Designing a minibinder against a DUF2059 protein

The target is a DUF2059 domain-containing protein from Sphingomonadales, possibly one domain of a longer chain, and the binder is a 92-residue miniprotein.

Target sequence: MPSNEAIAQGQTPSPLASSTQVENPASLAKLALIRRFMKAIGLQDKLDTGSFLERYAVPGGPMWTISSGQTLSETLIGGFEKRMTALRDAYAQHRAEYQEAYENHLNWEFTEAELAEIVGFLERPVGQHYLDGRWRMAAYVGTNTEDLEARILAEAQANFRK

Starting binder: MSKPSKIIIIDVDKITLEEFIELYSKAMKTGDWAIVAEINGEDGDKKPPKDLKPKRDKKNGKRKPRYFFMGKEYDSIFEFLKAIVKELKKRR

A model of the two together, with the target as the first chain:
């Protein structure tokens, strides 16, 4: 069976590919670019605070035992902030593991030159607008085309029944 | 044309946690609800229009509930509850 040596990935990692196999460590310059990238896309703020985990502290979520008869306001004052604090404190002990996981992946995913180009774009106002605009465009188009989607479905159903 | 959102007004000092969880669960299943929170029924702020339409979740495109408190819309249940906690603490 011919092996594609350009595919060189014919060297198969062990079946339990170790998380200790790190691609070449990032140079200091590349690591600086990785960190600027994470900041520019808003990821660093989430990692600094653990905000991506906050859904666990929402009332009715996994950190709650429902207490009969308490009002929402009593519950929020008496328990929401305590659960948020407990979650943030626990996360703080593991923050470095998340930081390392993202930094290691970015080091593997991009070259230093690619990161320099991407970061240079994302740090400009137009780059920030792009990040926000992509998201808003998807939301607006979905809303603006609901009637169109309904018409397409009706036409398809009519055609199918023929 | 999409139907307007169902506007549900809650008084955080009267609704129980259990009632709120049930309401939130229903709102999440349909995505057609707008939940408006008031403190002690005396918000005084502008209410959303009666013809308000559902919004879609940025991540998956599905309809999601809309959350209003003190004349401001919040993008998530978490930010909505945080705003309510902040105001409750301010008033106490």

The site spans a target loop running through Pro59, Trp64 and Ile66, a helical stretch from Leu72 to Arg88, and a helical patch around Trp135. All structures and effects here come from computation, not from experiment.

Each step makes substitutions in the template, the best binder so far, and is compared with it.

Step 1. With lysine 14 to arginine, arginine 56 to glutamate and phenylalanine 78 to leucine, is binding tightened or loosened?

Result: Seemingly neither, as modelled. Position 14 still just grazes the target's Thr71, and position 56 loses its salt bridge to target Glu146. Leu78 keeps only Phe80 of its target neighbours, but binder Lys82 picks up the other two, Glu54 and Met84, perhaps compensating.

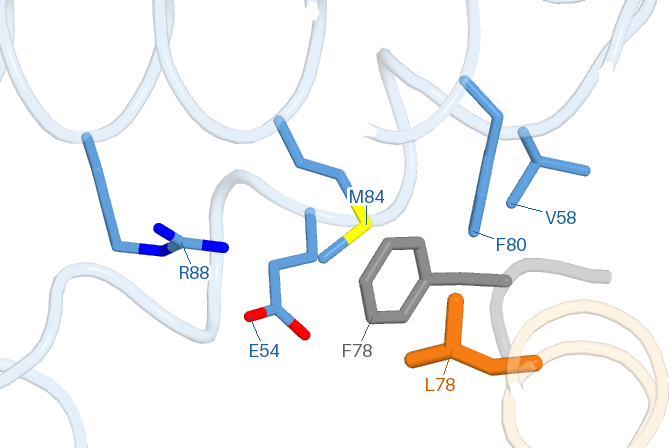
Phenylalanine 78 to leucine near target Glu54, Phe80 and Met84, with the old side chain gray, the new orange and target residues blue. The close-ups each come from a single predicted structure, whose polar contacts are dashed; the text goes by what most predictions agree on, which may be fewer bonds.

Step 2. Do aspartate 13 to glutamate, lysine 58 to leucine and leucine 88 to isoleucine improve binding?

Result: No, the prediction is roughly neutral. Each replacement does its predecessor's job: Glu13 hydrogen-bonds to the target's Ser73, Leu58 lies against its Trp135, and Ile88 meets its Ser73 and Ile77.

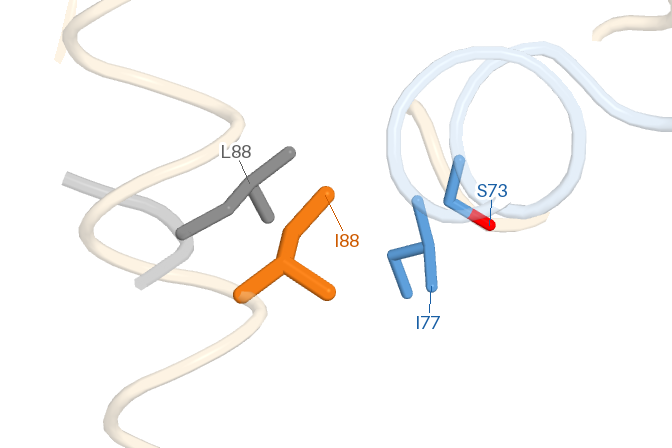
Leucine 88 to isoleucine beside target Ser73 and Ile77.

Step 3. Does phenylalanine 78 to aspartate bring about stronger binding than the template's?

Result: No, predicted binding weakens. The ring rests against the target's Glu54, Phe80 and Met84, whereas the variant finds no reliable placement. Aspartate probably sacrifices hydrophobic contact while bringing negative charge near Glu54.

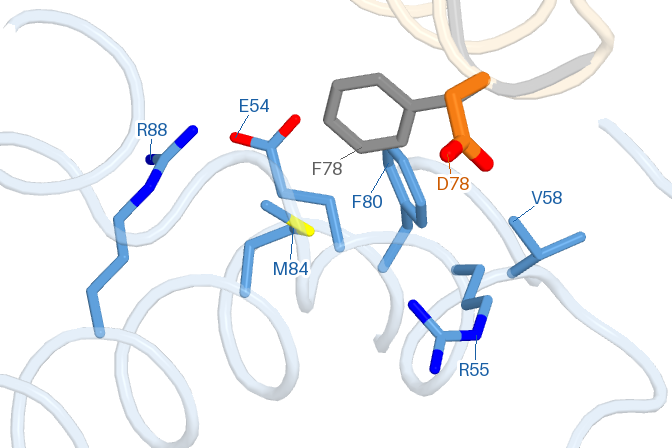
Phenylalanine 78 to aspartate, laid onto the earlier pose, near target Glu54, Phe80 and Met84.

Step 4. Is a variant with lysine 14 to leucine, glutamate 18 to histidine and lysine 89 to glutamate better, worse or the same?

Result: Worse, by prediction, and its docking is uncertain. Glu18 may be missed against the target's Ile66 and Ser68. Both lysines are peripheral, though Glu89 could repel the target's Glu81. No single substitution can be blamed.

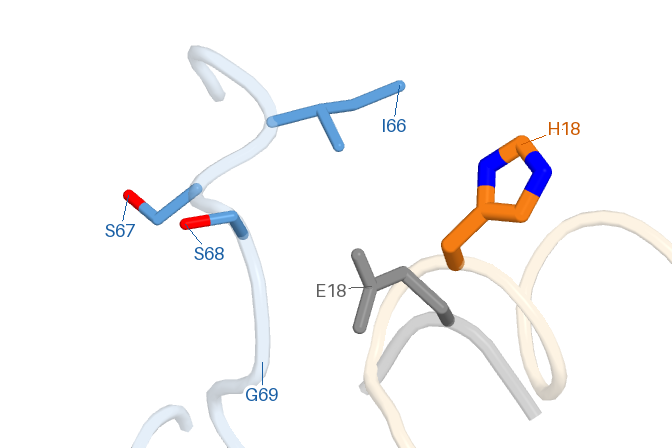
Glutamate 18 to histidine beside target Ile66 and Ser68.

Step 5. Are arginine 63 to glutamate and phenylalanine 78 to lysine tolerated without loss of affinity?

Result: No, computed affinity falls, and the binding geometry is unresolved. Glu63 would turn a salt bridge with the target's Glu146 into repulsion, while Lys78 would bring charge to a largely oily patch. Either could be responsible.

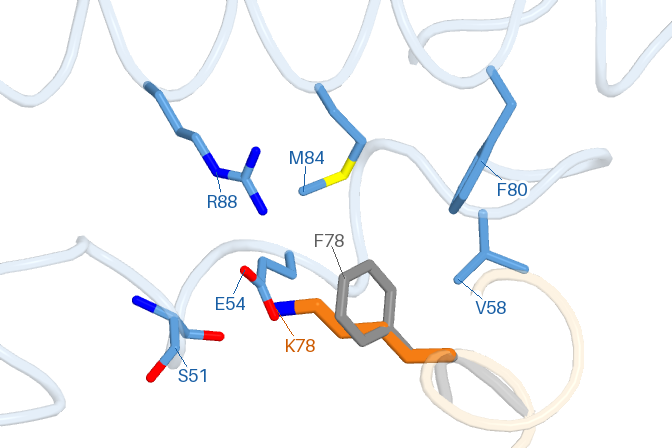
Phenylalanine 78 to lysine, laid onto the earlier pose, near target Glu54, Phe80 and Met84.

Step 6. Does valine 85 to threonine hurt or help?

Result: It is predicted to help, and this becomes the template. Threonine keeps valine's branched shape and its contact with the target's Leu76, but trades Glu81 for Phe80. In the binder's first helix, Leu17 now reaches target Trp64, and Phe20 and Tyr24 reach target Pro59, suggesting that the whole binder settles differently.

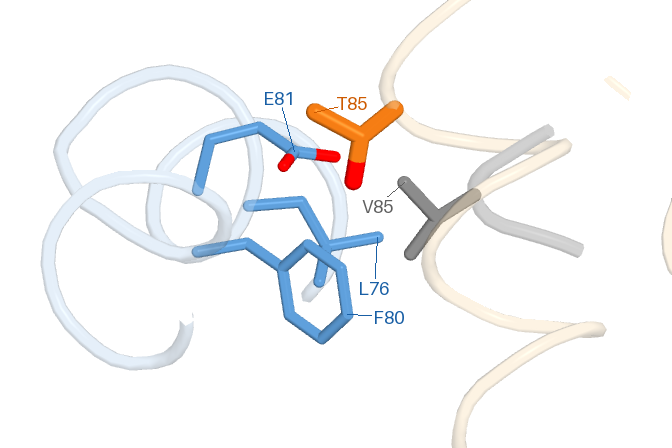
Valine 85 to threonine among target Leu76, Phe80 and Glu81.

Step 7. With valine 12 to histidine, does binding tighten or loosen?

Result: It loosens, by the look of the model, which cannot place the variant convincingly. Val12 nestles by the target's Leu72 and hydrogen-bonds to its Ser73, backbone to backbone. A larger, polar ring may disturb that close approach.

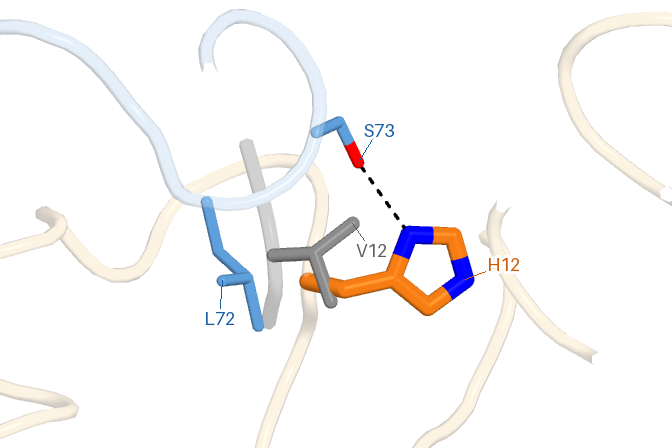
Valine 12 to histidine beside target Leu72 and Ser73.

Step 8. Does aspartate 57 to glutamate improve binding?

Result: No, it makes predicted binding worse and leaves the docking in doubt. Asp57 has no lasting contact with the target, so the contacts do not explain this.

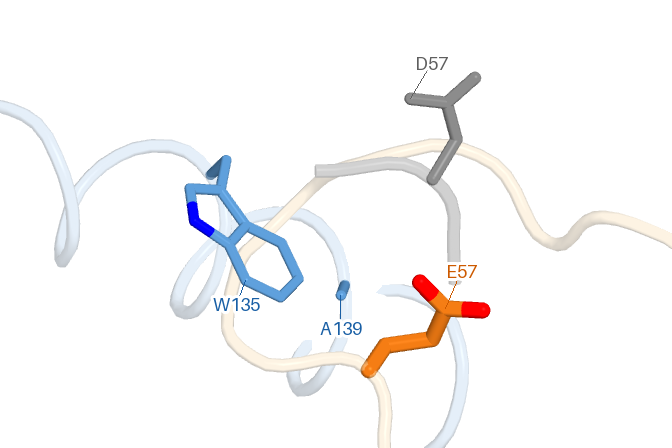
Aspartate 57 to glutamate, laid onto the earlier pose, with target Trp135 and Ala139.

Step 9. Does lysine 82 to tyrosine give stronger binding?

Result: No, computed binding about matches the template's, which stays. Tyrosine keeps lysine's contact with the target's Phe80 and adds Glu81, but the first-helix contacts gained in step 6 disappear, possibly cancelling the benefit.

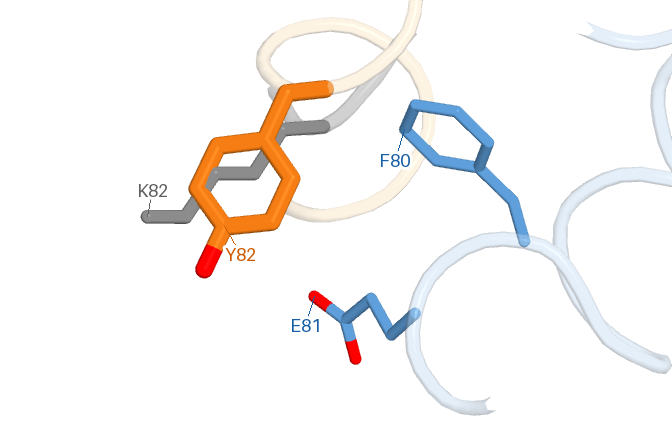
Lysine 82 to tyrosine beside target Phe80 and Glu81.

Step 10. Is the aspartate 13 to tyrosine variant better, worse or the same?

Result: Worse in the prediction, with no dependable arrangement of the complex. Aspartate hydrogen-bonds to the target's Ser73, as glutamate does in step 2. A bulky ring may be unable to do likewise.

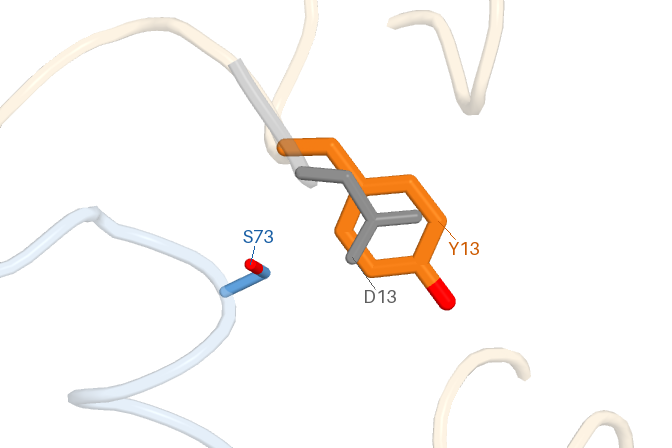
Aspartate 13 to tyrosine beside target Ser73.

Step 11. Are leucine 81 to isoleucine, lysine 89 to arginine and arginine 92 to lysine tolerated?

Result: No, predicted affinity drops, and the fit is uncertain. Binder Leu81 sits among the target's Trp64, Leu76 and Phe80, where a shifted branch might fit poorly. Both basic residues lean on target Ile77, however, so the cause remains open.

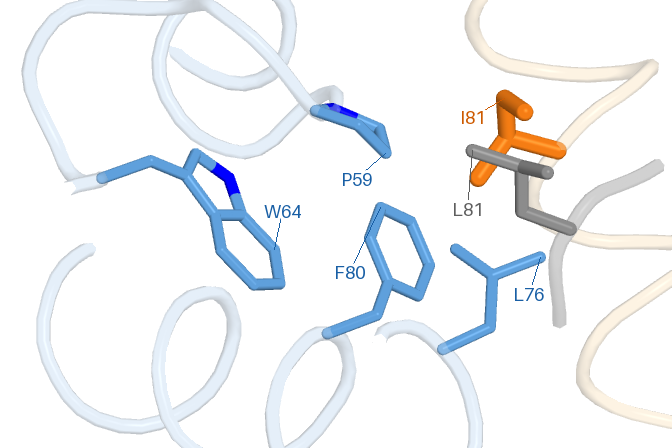
Leucine 81 to isoleucine among target Trp64, Leu76 and Phe80.

Step 12. Do leucine 17 to phenylalanine and phenylalanine 78 to isoleucine hurt or help?

Result: They help, as computed, and both enter the template. Phe17 retains the target's Trp64 and Thr75 and the backbone bond to its Gln70, while adding Pro59 and Leu72. Ile78 keeps target Phe80 and exchanges Met84 for Glu54, Ala57 and Val58. Both plausibly fill hydrophobic space better, but their shares cannot be separated.

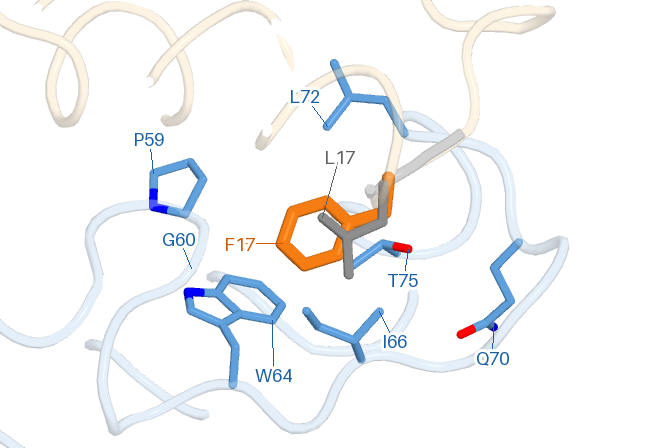
Leucine 17 to phenylalanine among target Pro59, Trp64, Leu72 and Thr75.

Step 13. With arginine 56 to glutamine, threonine 85 to aspartate and leucine 88 to glutamate, is binding tightened or loosened?

Result: Greatly loosened, in the prediction, and no credible complex emerges. Arg56 hydrogen-bonds to the target's Ala139, Gly142 and Thr143 and pairs with its Glu146, yet step 1 tolerates losing this arginine. Suspicion therefore leans toward the new acids, which would face the target's oily Leu76 and Ile77 and acidic Glu81.

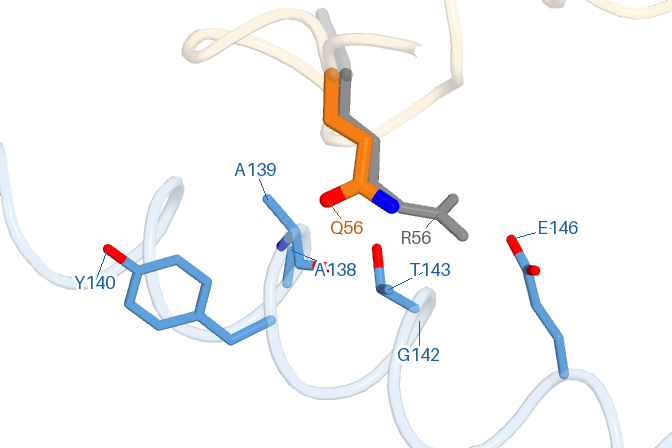
Arginine 56 to glutamine, laid onto the earlier pose, near target Ala139, Thr143 and Glu146.

Step 14. Does aspartate 13 to asparagine improve binding?

Result: Yes, by prediction, and it joins the template. The hydrogen bond to the target's Ser73 persists, and binder Tyr24 regains target Pro59, while binder Leu88 leaves target Leu76. An uncharged group may be easier to shield from water, though the contacts offer little explanation.

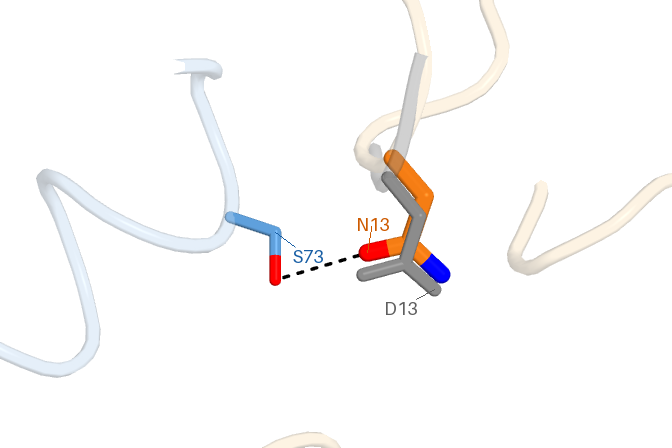
Aspartate 13 to asparagine beside target Ser73.

Step 15. Do arginine 56 to tyrosine, lysine 59 to glutamate and lysine 82 to tyrosine bring about stronger binding?

Result: Yes, stronger binding is predicted, and all three are carried forward. Tyr56 gives up the salt bridge to the target's Glu146 and lies along its Ala139, Tyr140 and Thr143. Glu59 replaces a like-charge encounter with target Lys46 by a salt bridge, and binder Lys58 pairs with target Asp132. Tyr82 loses lysine's bridge to target Glu54 but touches Glu81 and Met84 and hydrogen-bonds to Arg88. Alone it is neutral on the step 9 template, so the credit stays with the group.

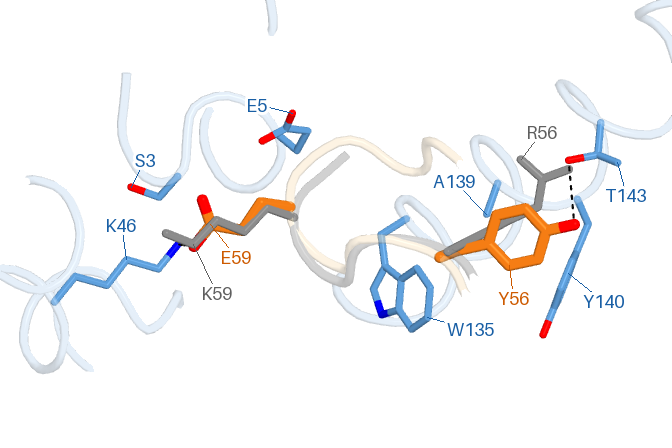
Arginine 56 to tyrosine and lysine 59 to glutamate, the old binder laid onto the new pose, near target Lys46, Ala139, Tyr140 and Thr143.

Step 16. Is a variant with isoleucine 78 to glutamate and threonine 85 to valine better, worse or the same?

Result: Worse, as modelled. Glu78 loses the target's Ala57 and Phe80 and sits near the like-charged Glu54. Val85 keeps threonine's neighbours and adds target Phe80, but reverses step 6, so both substitutions may contribute.

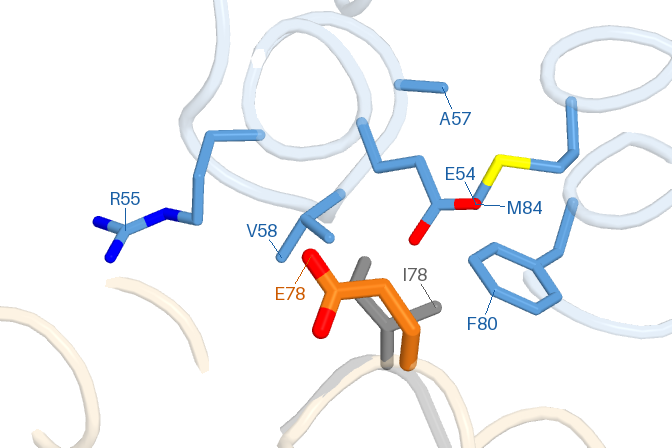
Isoleucine 78 to glutamate among target Glu54, Val58, Phe80 and Met84.

The best design comes from step 15 and carries the substitutions of steps 6, 12, 14 and 15. Its predicted binding far exceeds that of the start, and its interface is modelled with confidence.

Final binder: MSKPSKIIIIDVNKITFEEFIELYSKAMKTGDWAIVAEINGEDGDKKPPKDLKPKYDKENGKRKPRYFFMGKEYDSIIEFLYAITKELKKRR

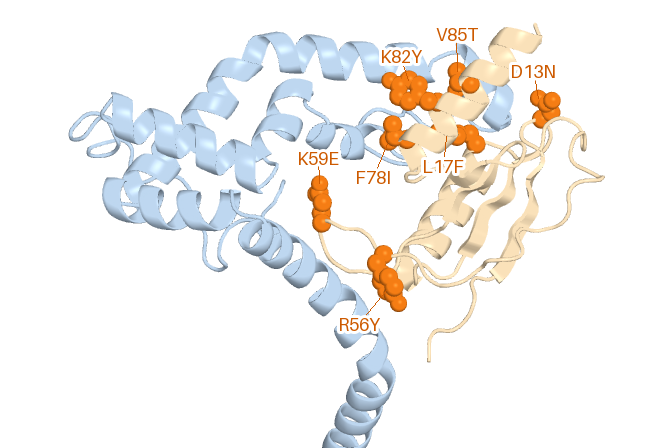
The final complex, target pale blue and binder pale orange, with side chains that differ from the start as orange spheres.

What, then, does this target want? The predictions favor a hydrophobic centre, with binder Phe17, Phe20, Ile21, Ile78 and Leu81 covering the target surface formed by Val58, Pro59, Trp64, Leu72, Leu76 and Phe80. Beside it, they favor a compact Val12 and a small, neutral hydrogen-bonding Asn13 at the target's Ser73, with threonine at binder position 85 and leucine or isoleucine at 88. At the rim, they favor the combination of tyrosines at 56 and 82 with complementary charges, binder Glu59 facing target Lys46 and binder Lys58 facing target Asp132.

They disfavor bulky rings at binder positions 12 and 13, glutamate at 57, and charge at 78, most clearly aspartate. Acids at 85 and 88 also look best avoided, though that evidence comes only from a combined change.